# Designing an antibody Fv against a Klebsiella ProQ/FinO protein

The target was a Klebsiella protein of the ProQ/FinO family, a group known for binding RNA. The sequence used may cover only one domain.

Target sequence: WPDFDKGKFRPMKVGIKEQVKAYIDAHPDCGMTFGQWVQAVRVVTGRIEYQRCVKEGEPRYGIHGEPAGVVSAREAEYARLRVARIKARLDAFRDAREKKQHDA

Starting Fv: VH: QVQLVQSGAEVKKPGASVKVSCKASGYTFTGYFMNWVRQAPGQGLEWMGNILPKSGETNYNEKFKNRVTMTRDTSTSTVYMELSSLRSEDTAVYYCARNGEGGIAYWGQGTLVTVSS VL: DIVMTQSPDSLAVSLGERATINCKSSQSLYDELFDDNMLTWYQQKPGQPPKLLIYWANERASGVPDRFSGSGSGTDFTLTISSLQAEDVAVYYCQNQGPYPYTFGGGTKVEIK

The site was largely helical and rich in arginine. The starting Fv lay along the helix carrying target R74, E77, Y78, R82 and R85, and its CDR-L1 also reached target K17, R42 and R60. Binder residues are marked VH or VL and numbered sequentially along each chain; unmarked residues belong to the target.

Every structure and binding outcome here was computed, not measured. Each round made one change to the reference, meaning the best design up to that point.

## Round 1: VL L33->R

VL L33, in CDR-L1, rested against target R60 and E75. Introduced into this binder, arginine was a predicted improvement for binding, and the variant became the reference.

The new side chain lay against V14 and E75, though also near the positive R74. Elsewhere, VL E32 met G15, VL D35 hydrogen-bonded to T45 and VL Y102 reached R74. A long, flexible, positive side chain probably suited the surface beside the acidic E75 and helped the loop settle.

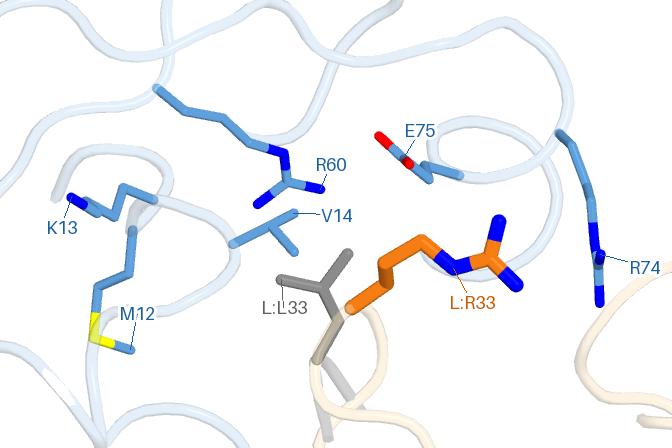
VL L33->R among target V14, R60, R74 and E75, with the old side chain gray, the new one orange and target residues blue. Throughout, dashed lines are the polar contacts of just the one model drawn; the text counts only contacts that most of the models share.

## Round 2: VL M38->I

VL M38, at the end of CDR-L1, sat against target Y78. The predicted effect of isoleucine on binding, judged against the reference, was a reduction.

Isoleucine only grazed Y78, and the contacts of VL D35 with T45 and VL Y102 with R74 disappeared. The shorter, branched side chain probably could not reach the ring as methionine had.

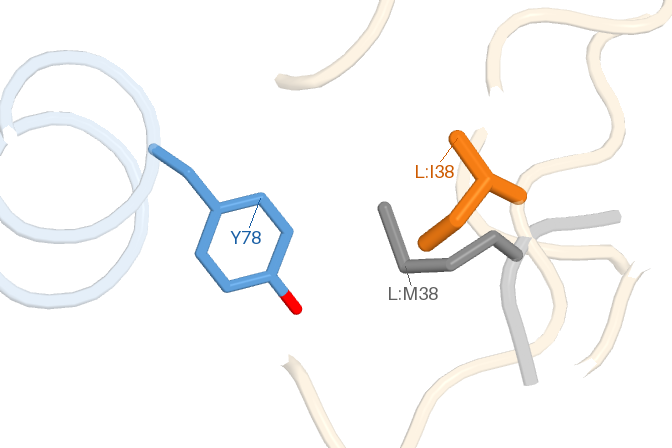
VL M38->I beside target Y78.

## Round 3: VL Y100->G

VL Y100, in CDR-L3, leaned on target R74. With glycine there, predicted binding deteriorated sharply relative to the reference.

The variant could not be placed on the target reliably, so its contacts offered no explanation. Glycine allows unusual backbone freedom and may have loosened CDR-L3.

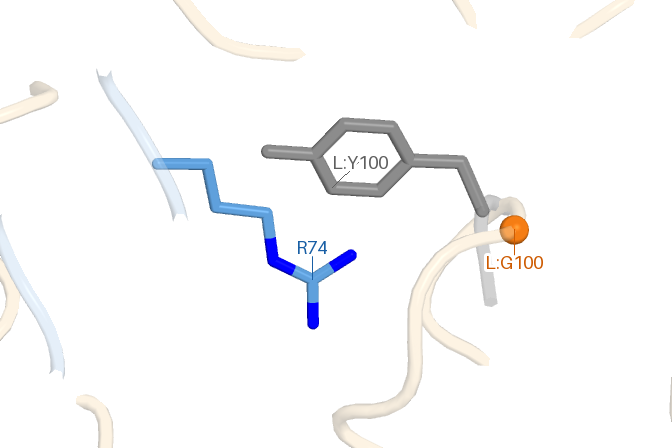
VL Y100->G overlaid on the reference pose, with target R74.

## Round 4: VL R33->Y

VL R33 touched target V14 and E75 and lay near R74. The tyrosine mutant showed greatly diminished binding in the prediction.

No dependable binding pose emerged. A broad, stiff ring may have fitted poorly where a flexible chain had been accommodated, and the positive charge beside E75 was also gone.

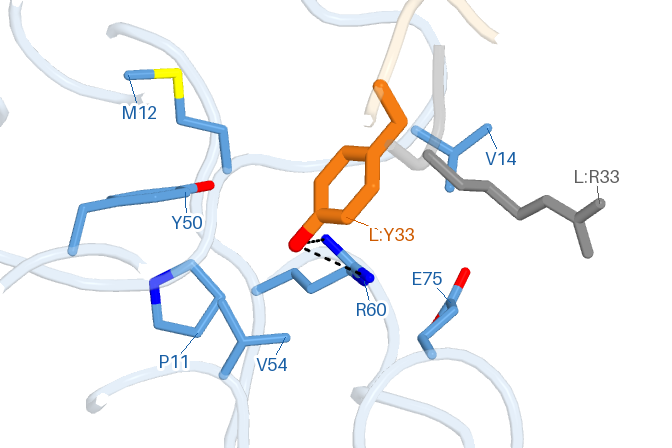
VL R33->Y with target residues including V14, Y50, R60 and E75.

## Round 5: VH G31->N

VH G31, in CDR-H1, hydrogen-bonded to target R80 through its backbone. Asparagine was a neutral change for predicted binding, so the reference stayed.

The same bond persisted and the amide added no contact. A main-chain interaction can survive a new side chain as long as the loop keeps its shape.

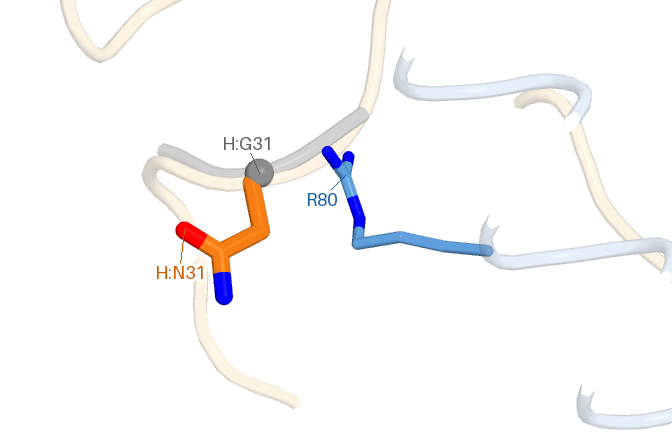
VH G31->N beside target R80.

## Round 6: VL Y30->R

VL Y30, in CDR-L1, formed a hydrogen bond with target K17. The modelled effect of arginine on binding was a large reduction from the reference.

The arginine ended up near the positive R42 and the loop's contacts shifted: VL R33 and VL F34 met T45, while VL E32 lost its hold on G15. Repulsion from this basic part of the target was the likely cause.

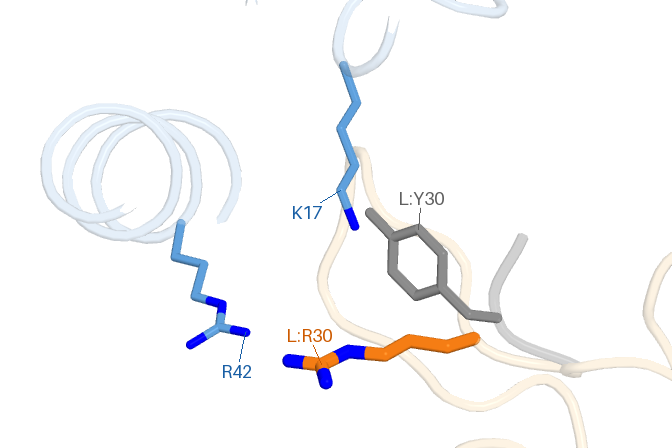
VL Y30->R with target K17 and R42.

## Round 7: VL E32->T

VL E32, in CDR-L1, lay against target G15 and hydrogen-bonded to the backbone of G15 and I16, despite the acidic E18 nearby. With threonine, predicted binding fell far below that of the reference.

Threonine kept no consistent contact with the target. Backbone NH groups at the start of a helix are good partners for a carboxylate, and the glutamate had probably anchored the loop there. That anchor apparently mattered more than any repulsion from E18.

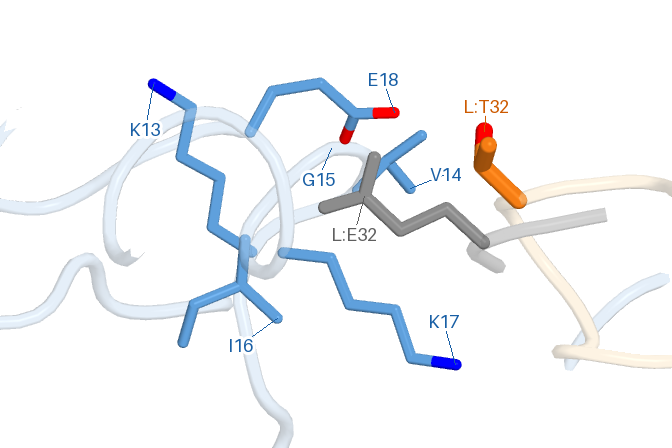
VL E32->T beside the target segment from K13 to E18.

## Round 8: VL D35->W

VL D35, in CDR-L1, made a salt bridge with target R42 and both touched and hydrogen-bonded to T45. The tryptophan mutant showed enhanced predicted binding and became the reference, carrying VL R33 with it.

The indole nestled among M12, I16, K17, V41 and T45. VL E32 shifted its packing from G15 to K17, VL R33 gained a backbone hydrogen bond to R60, and VL Y30 lost its bond to K17. Covering this largely nonpolar patch probably outweighed the lost salt bridge, since ion pairs on a surface must compete with water.

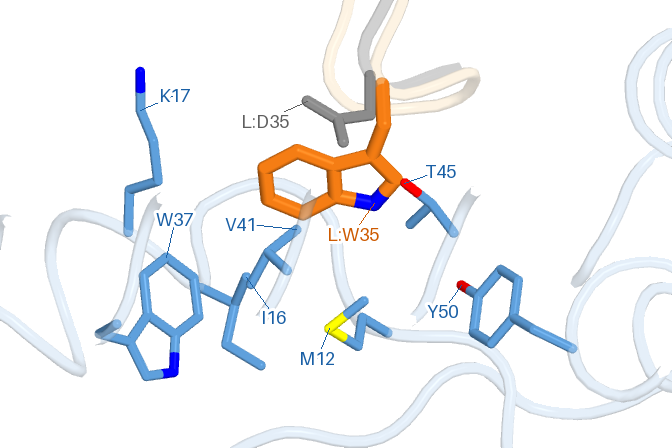
VL D35->W among target M12, I16, K17, W37, V41, T45 and Y50.

## Round 9: VL W56->V

VL W56, in CDR-L2, spread across target Y78, L81, R82 and R85. Introduced into this binder, valine was predicted to be neutral for binding and was not kept.

Valine touched only Y78. The VL E59 salt bridge to R85 was lost, as were some CDR-L1 contacts with Y78. However, VH Y32 moved against L81 and VL Y55 against R85, so these other aromatics may have compensated.

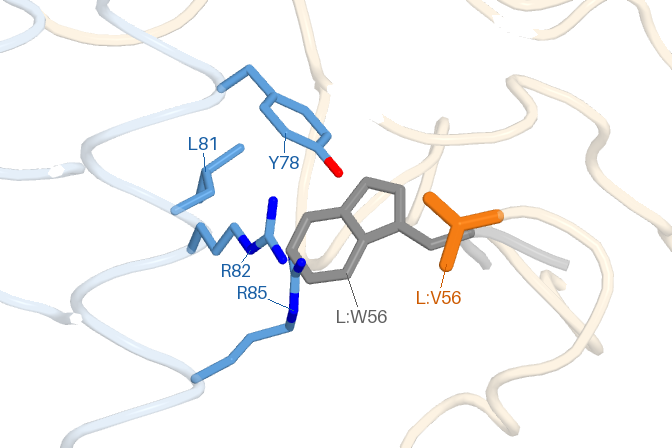
VL W56->V with target Y78, L81, R82 and R85.

## Round 10: VH Y32->I

VH Y32, in CDR-H1, only brushed target E77 and L81. The computed effect of isoleucine on binding, judged against the reference, was neutral.

Isoleucine settled against E77 while VH F33 lost its packing there, and VH E57 came near the similarly acidic E56. One contact seemed simply to have replaced another.

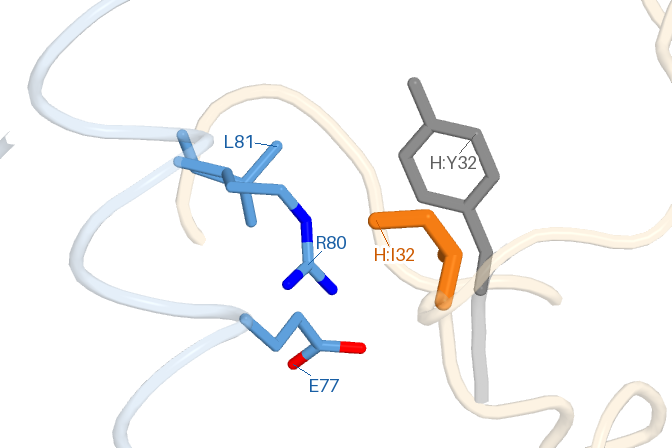
VH Y32->I near target E77, R80 and L81.

## Round 11: VL R33->S

In the current reference, VL R33 lay against target E75, near R74, and made a backbone hydrogen bond to R60. With serine, predicted binding deteriorated.

Serine kept the R60 bond and the E75 contact, and even hydrogen-bonded to E75, but VL Y102 left R74. The contacts did not clearly explain the decline. Since arginine had also outperformed leucine and tyrosine, its combination of reach and charge probably mattered.

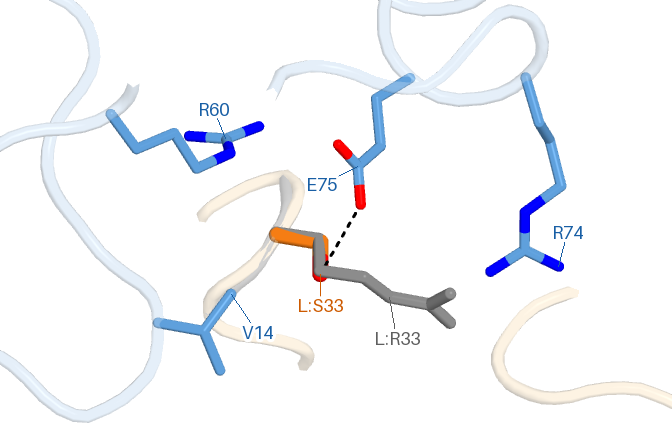
VL R33->S with target V14, R60, R74 and E75.

## Round 12: VL D36->Y

VL D36, in CDR-L1, formed a salt bridge with target R82 and sat against Y78, to which it also hydrogen-bonded. The tyrosine mutant had diminished binding in the model.

Tyrosine retained only a hydrogen bond to R82. VL F34 lost its backbone bond to Y78, and VL W56 lost contact with Y78 and R85. Gains elsewhere, including a VH E101 salt bridge to R85, did not compensate. The compact aspartate had probably both balanced R82 and organized the contacts around Y78.

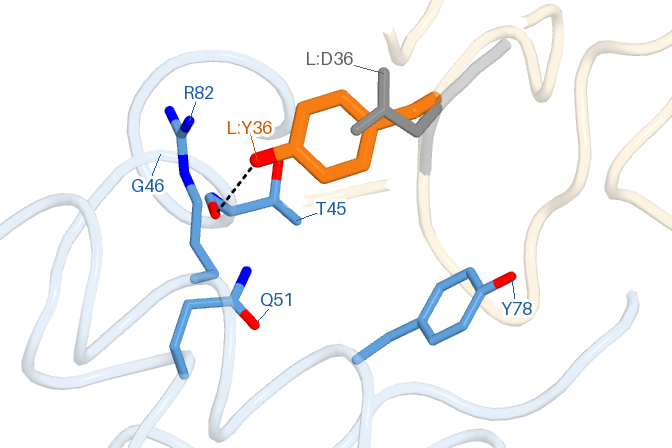
VL D36->Y with target T45, Y78 and R82.

## Round 13: VH G31->I

VH G31 still met target R80 through a backbone hydrogen bond. Isoleucine was a neutral change for predicted binding.

The bond survived, as it had with asparagine. Neither a polar nor a nonpolar side chain found a partner, suggesting that the main chain did the work here.

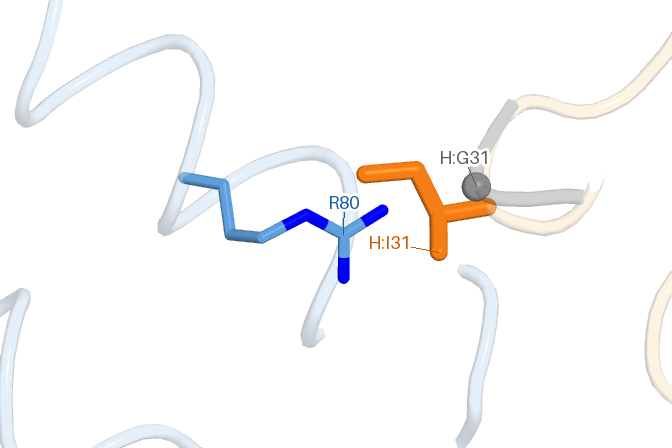
VH G31->I beside target R80.

## Round 14: VH F33->S

VH F33, in CDR-H1, covered target A73, R74 and E77 and made a backbone hydrogen bond to E77. The predicted effect of serine on binding, judged against the reference, was neutral.

The ring's packing vanished, as did that of VH N99 against E77. Serine kept the backbone bond and added a hydrogen bond of its own to E77, while VH Y32 reached L81. These gains may have offset the loss.

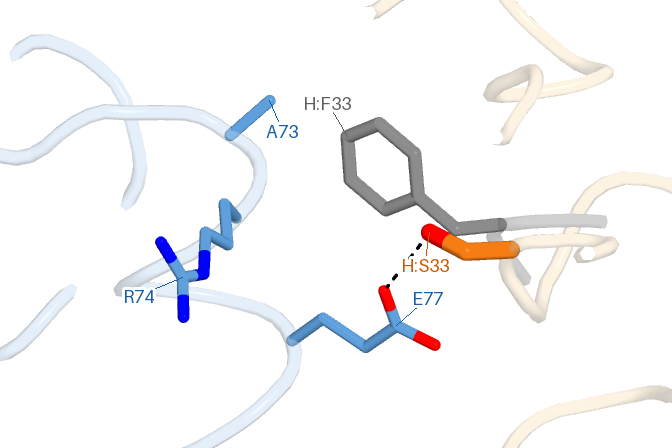
VH F33->S with target A73, R74 and E77.

## Round 15: VL Y100->P

VL Y100 still rested on target R74. With proline, predicted binding was essentially unchanged from the reference.

Proline made no lasting target contact, but VL Q97 gained a hydrogen bond to R74 and VL R33 a salt bridge to E75. The tyrosine ring therefore appeared dispensable, which fitted the idea that glycine's flexibility had been the problem in round 3.

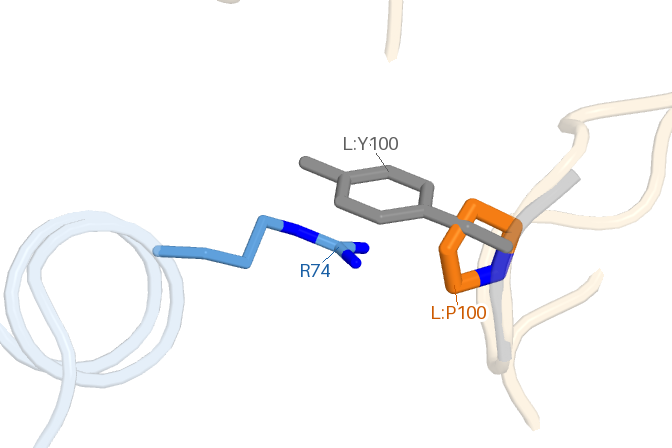
VL Y100->P beside target R74.

## Round 16: VL Y100->I

The same tyrosine, with its contact to target R74, was next replaced by isoleucine. The mutant's predicted binding was preserved.

Isoleucine did not engage the target consistently, and nothing new appeared elsewhere. Position 100 of VL seemed to matter more for loop shape than for direct contact, although glycine had been tested in an earlier reference.

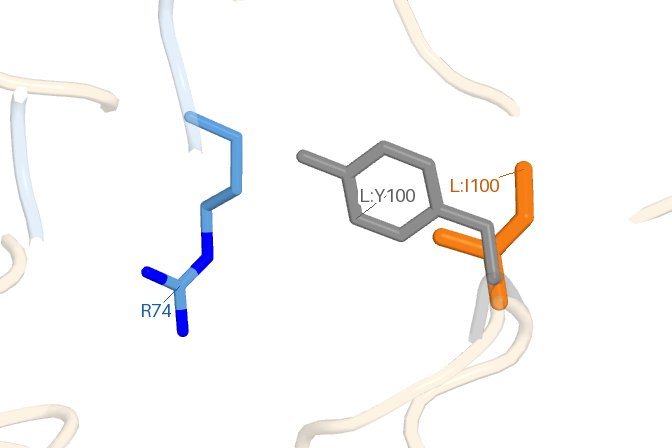
VL Y100->I beside target R74.

## Round 17: VL G98->Q

VL G98, in CDR-L3, made a backbone hydrogen bond to target R74. Introduced into this binder, glutamine was computed to be neutral for binding.

Glutamine found no regular partner, and VL Q97 and VL F34 also lost contacts with R74. Meanwhile, VL R33 moved away from that positive charge and touched V14, and VL E32 bonded to the I16 backbone. These shifts may have cancelled out.

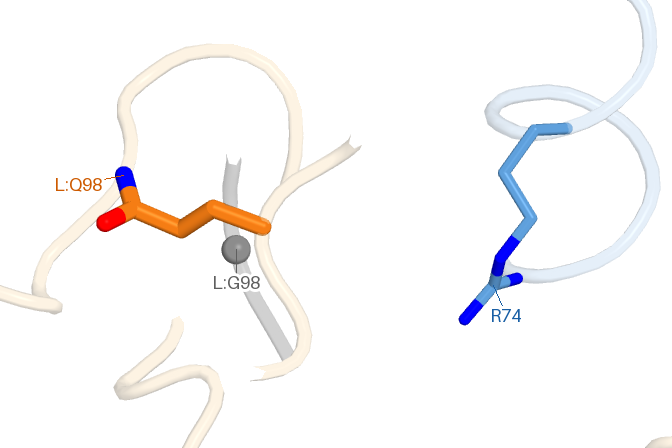
VL G98->Q beside target R74.

## Round 18: VL Y102->L

VL Y102, in CDR-L3, lay against target R74. The modelled effect of leucine on binding, judged against the reference, was neutral.

Leucine made only a glancing contact with R74. Several other binder residues surrounded that arginine, so this ring probably contributed little on its own.

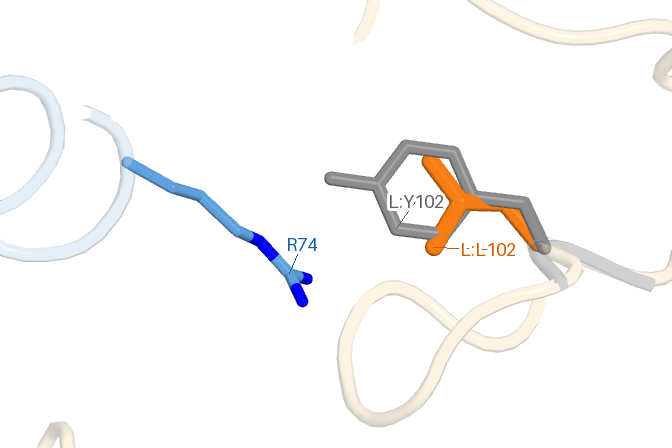
VL Y102->L beside target R74.

## The final design

The best design was the one from round 8, carrying VL L33->R and VL D35->W. Its predicted binding was far better than that of the starting Fv, and its interface was modelled with confidence.

Final Fv: VH: QVQLVQSGAEVKKPGASVKVSCKASGYTFTGYFMNWVRQAPGQGLEWMGNILPKSGETNYNEKFKNRVTMTRDTSTSTVYMELSSLRSEDTAVYYCARNGEGGIAYWGQGTLVTVSS VL: DIVMTQSPDSLAVSLGERATINCKSSQSLYDERFWDNMLTWYQQKPGQPPKLLIYWANERASGVPDRFSGSGSGTDFTLTISSLQAEDVAVYYCQNQGPYPYTFGGGTKVEIK

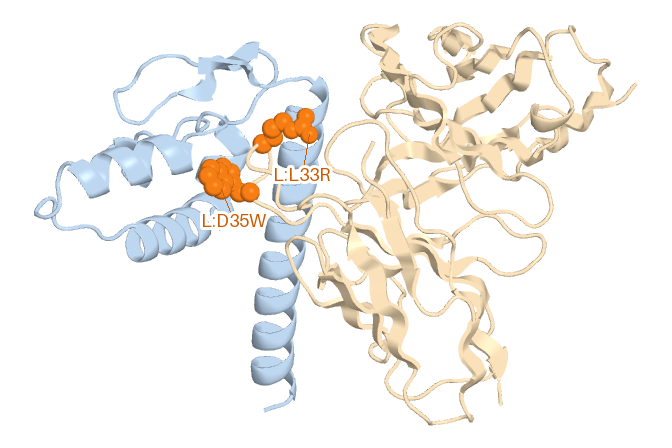
The whole final complex, with the target pale blue, the binder pale orange and the side chains that differ from the start as orange spheres.

## What this target wants from a binder

The predictions favored an interface carried by CDR-L1. They preferred tryptophan at VL 35, covering the patch around target M12, I16 and V41, and arginine at VL 33, beside target E75. They also favored keeping glutamate at VL 32 for the target backbone near G15, aspartate at VL 36 for target Y78 and R82, and methionine at VL 38 to reach Y78.

Changes to avoid, on the same predictions, were a positive charge at VL 30 near target R42, tyrosine or serine at VL 33, threonine at VL 32, tyrosine at VL 36, isoleucine at VL 38 and glycine at VL 100.

VH 31, 32 and 33 and VL 56, 98 and 102 tolerated the single changes tried, as did VL 100 apart from glycine, but none of these improved predicted binding. Overall, the models favored covering the target's nonpolar patch while keeping the acidic side chains that anchored CDR-L1.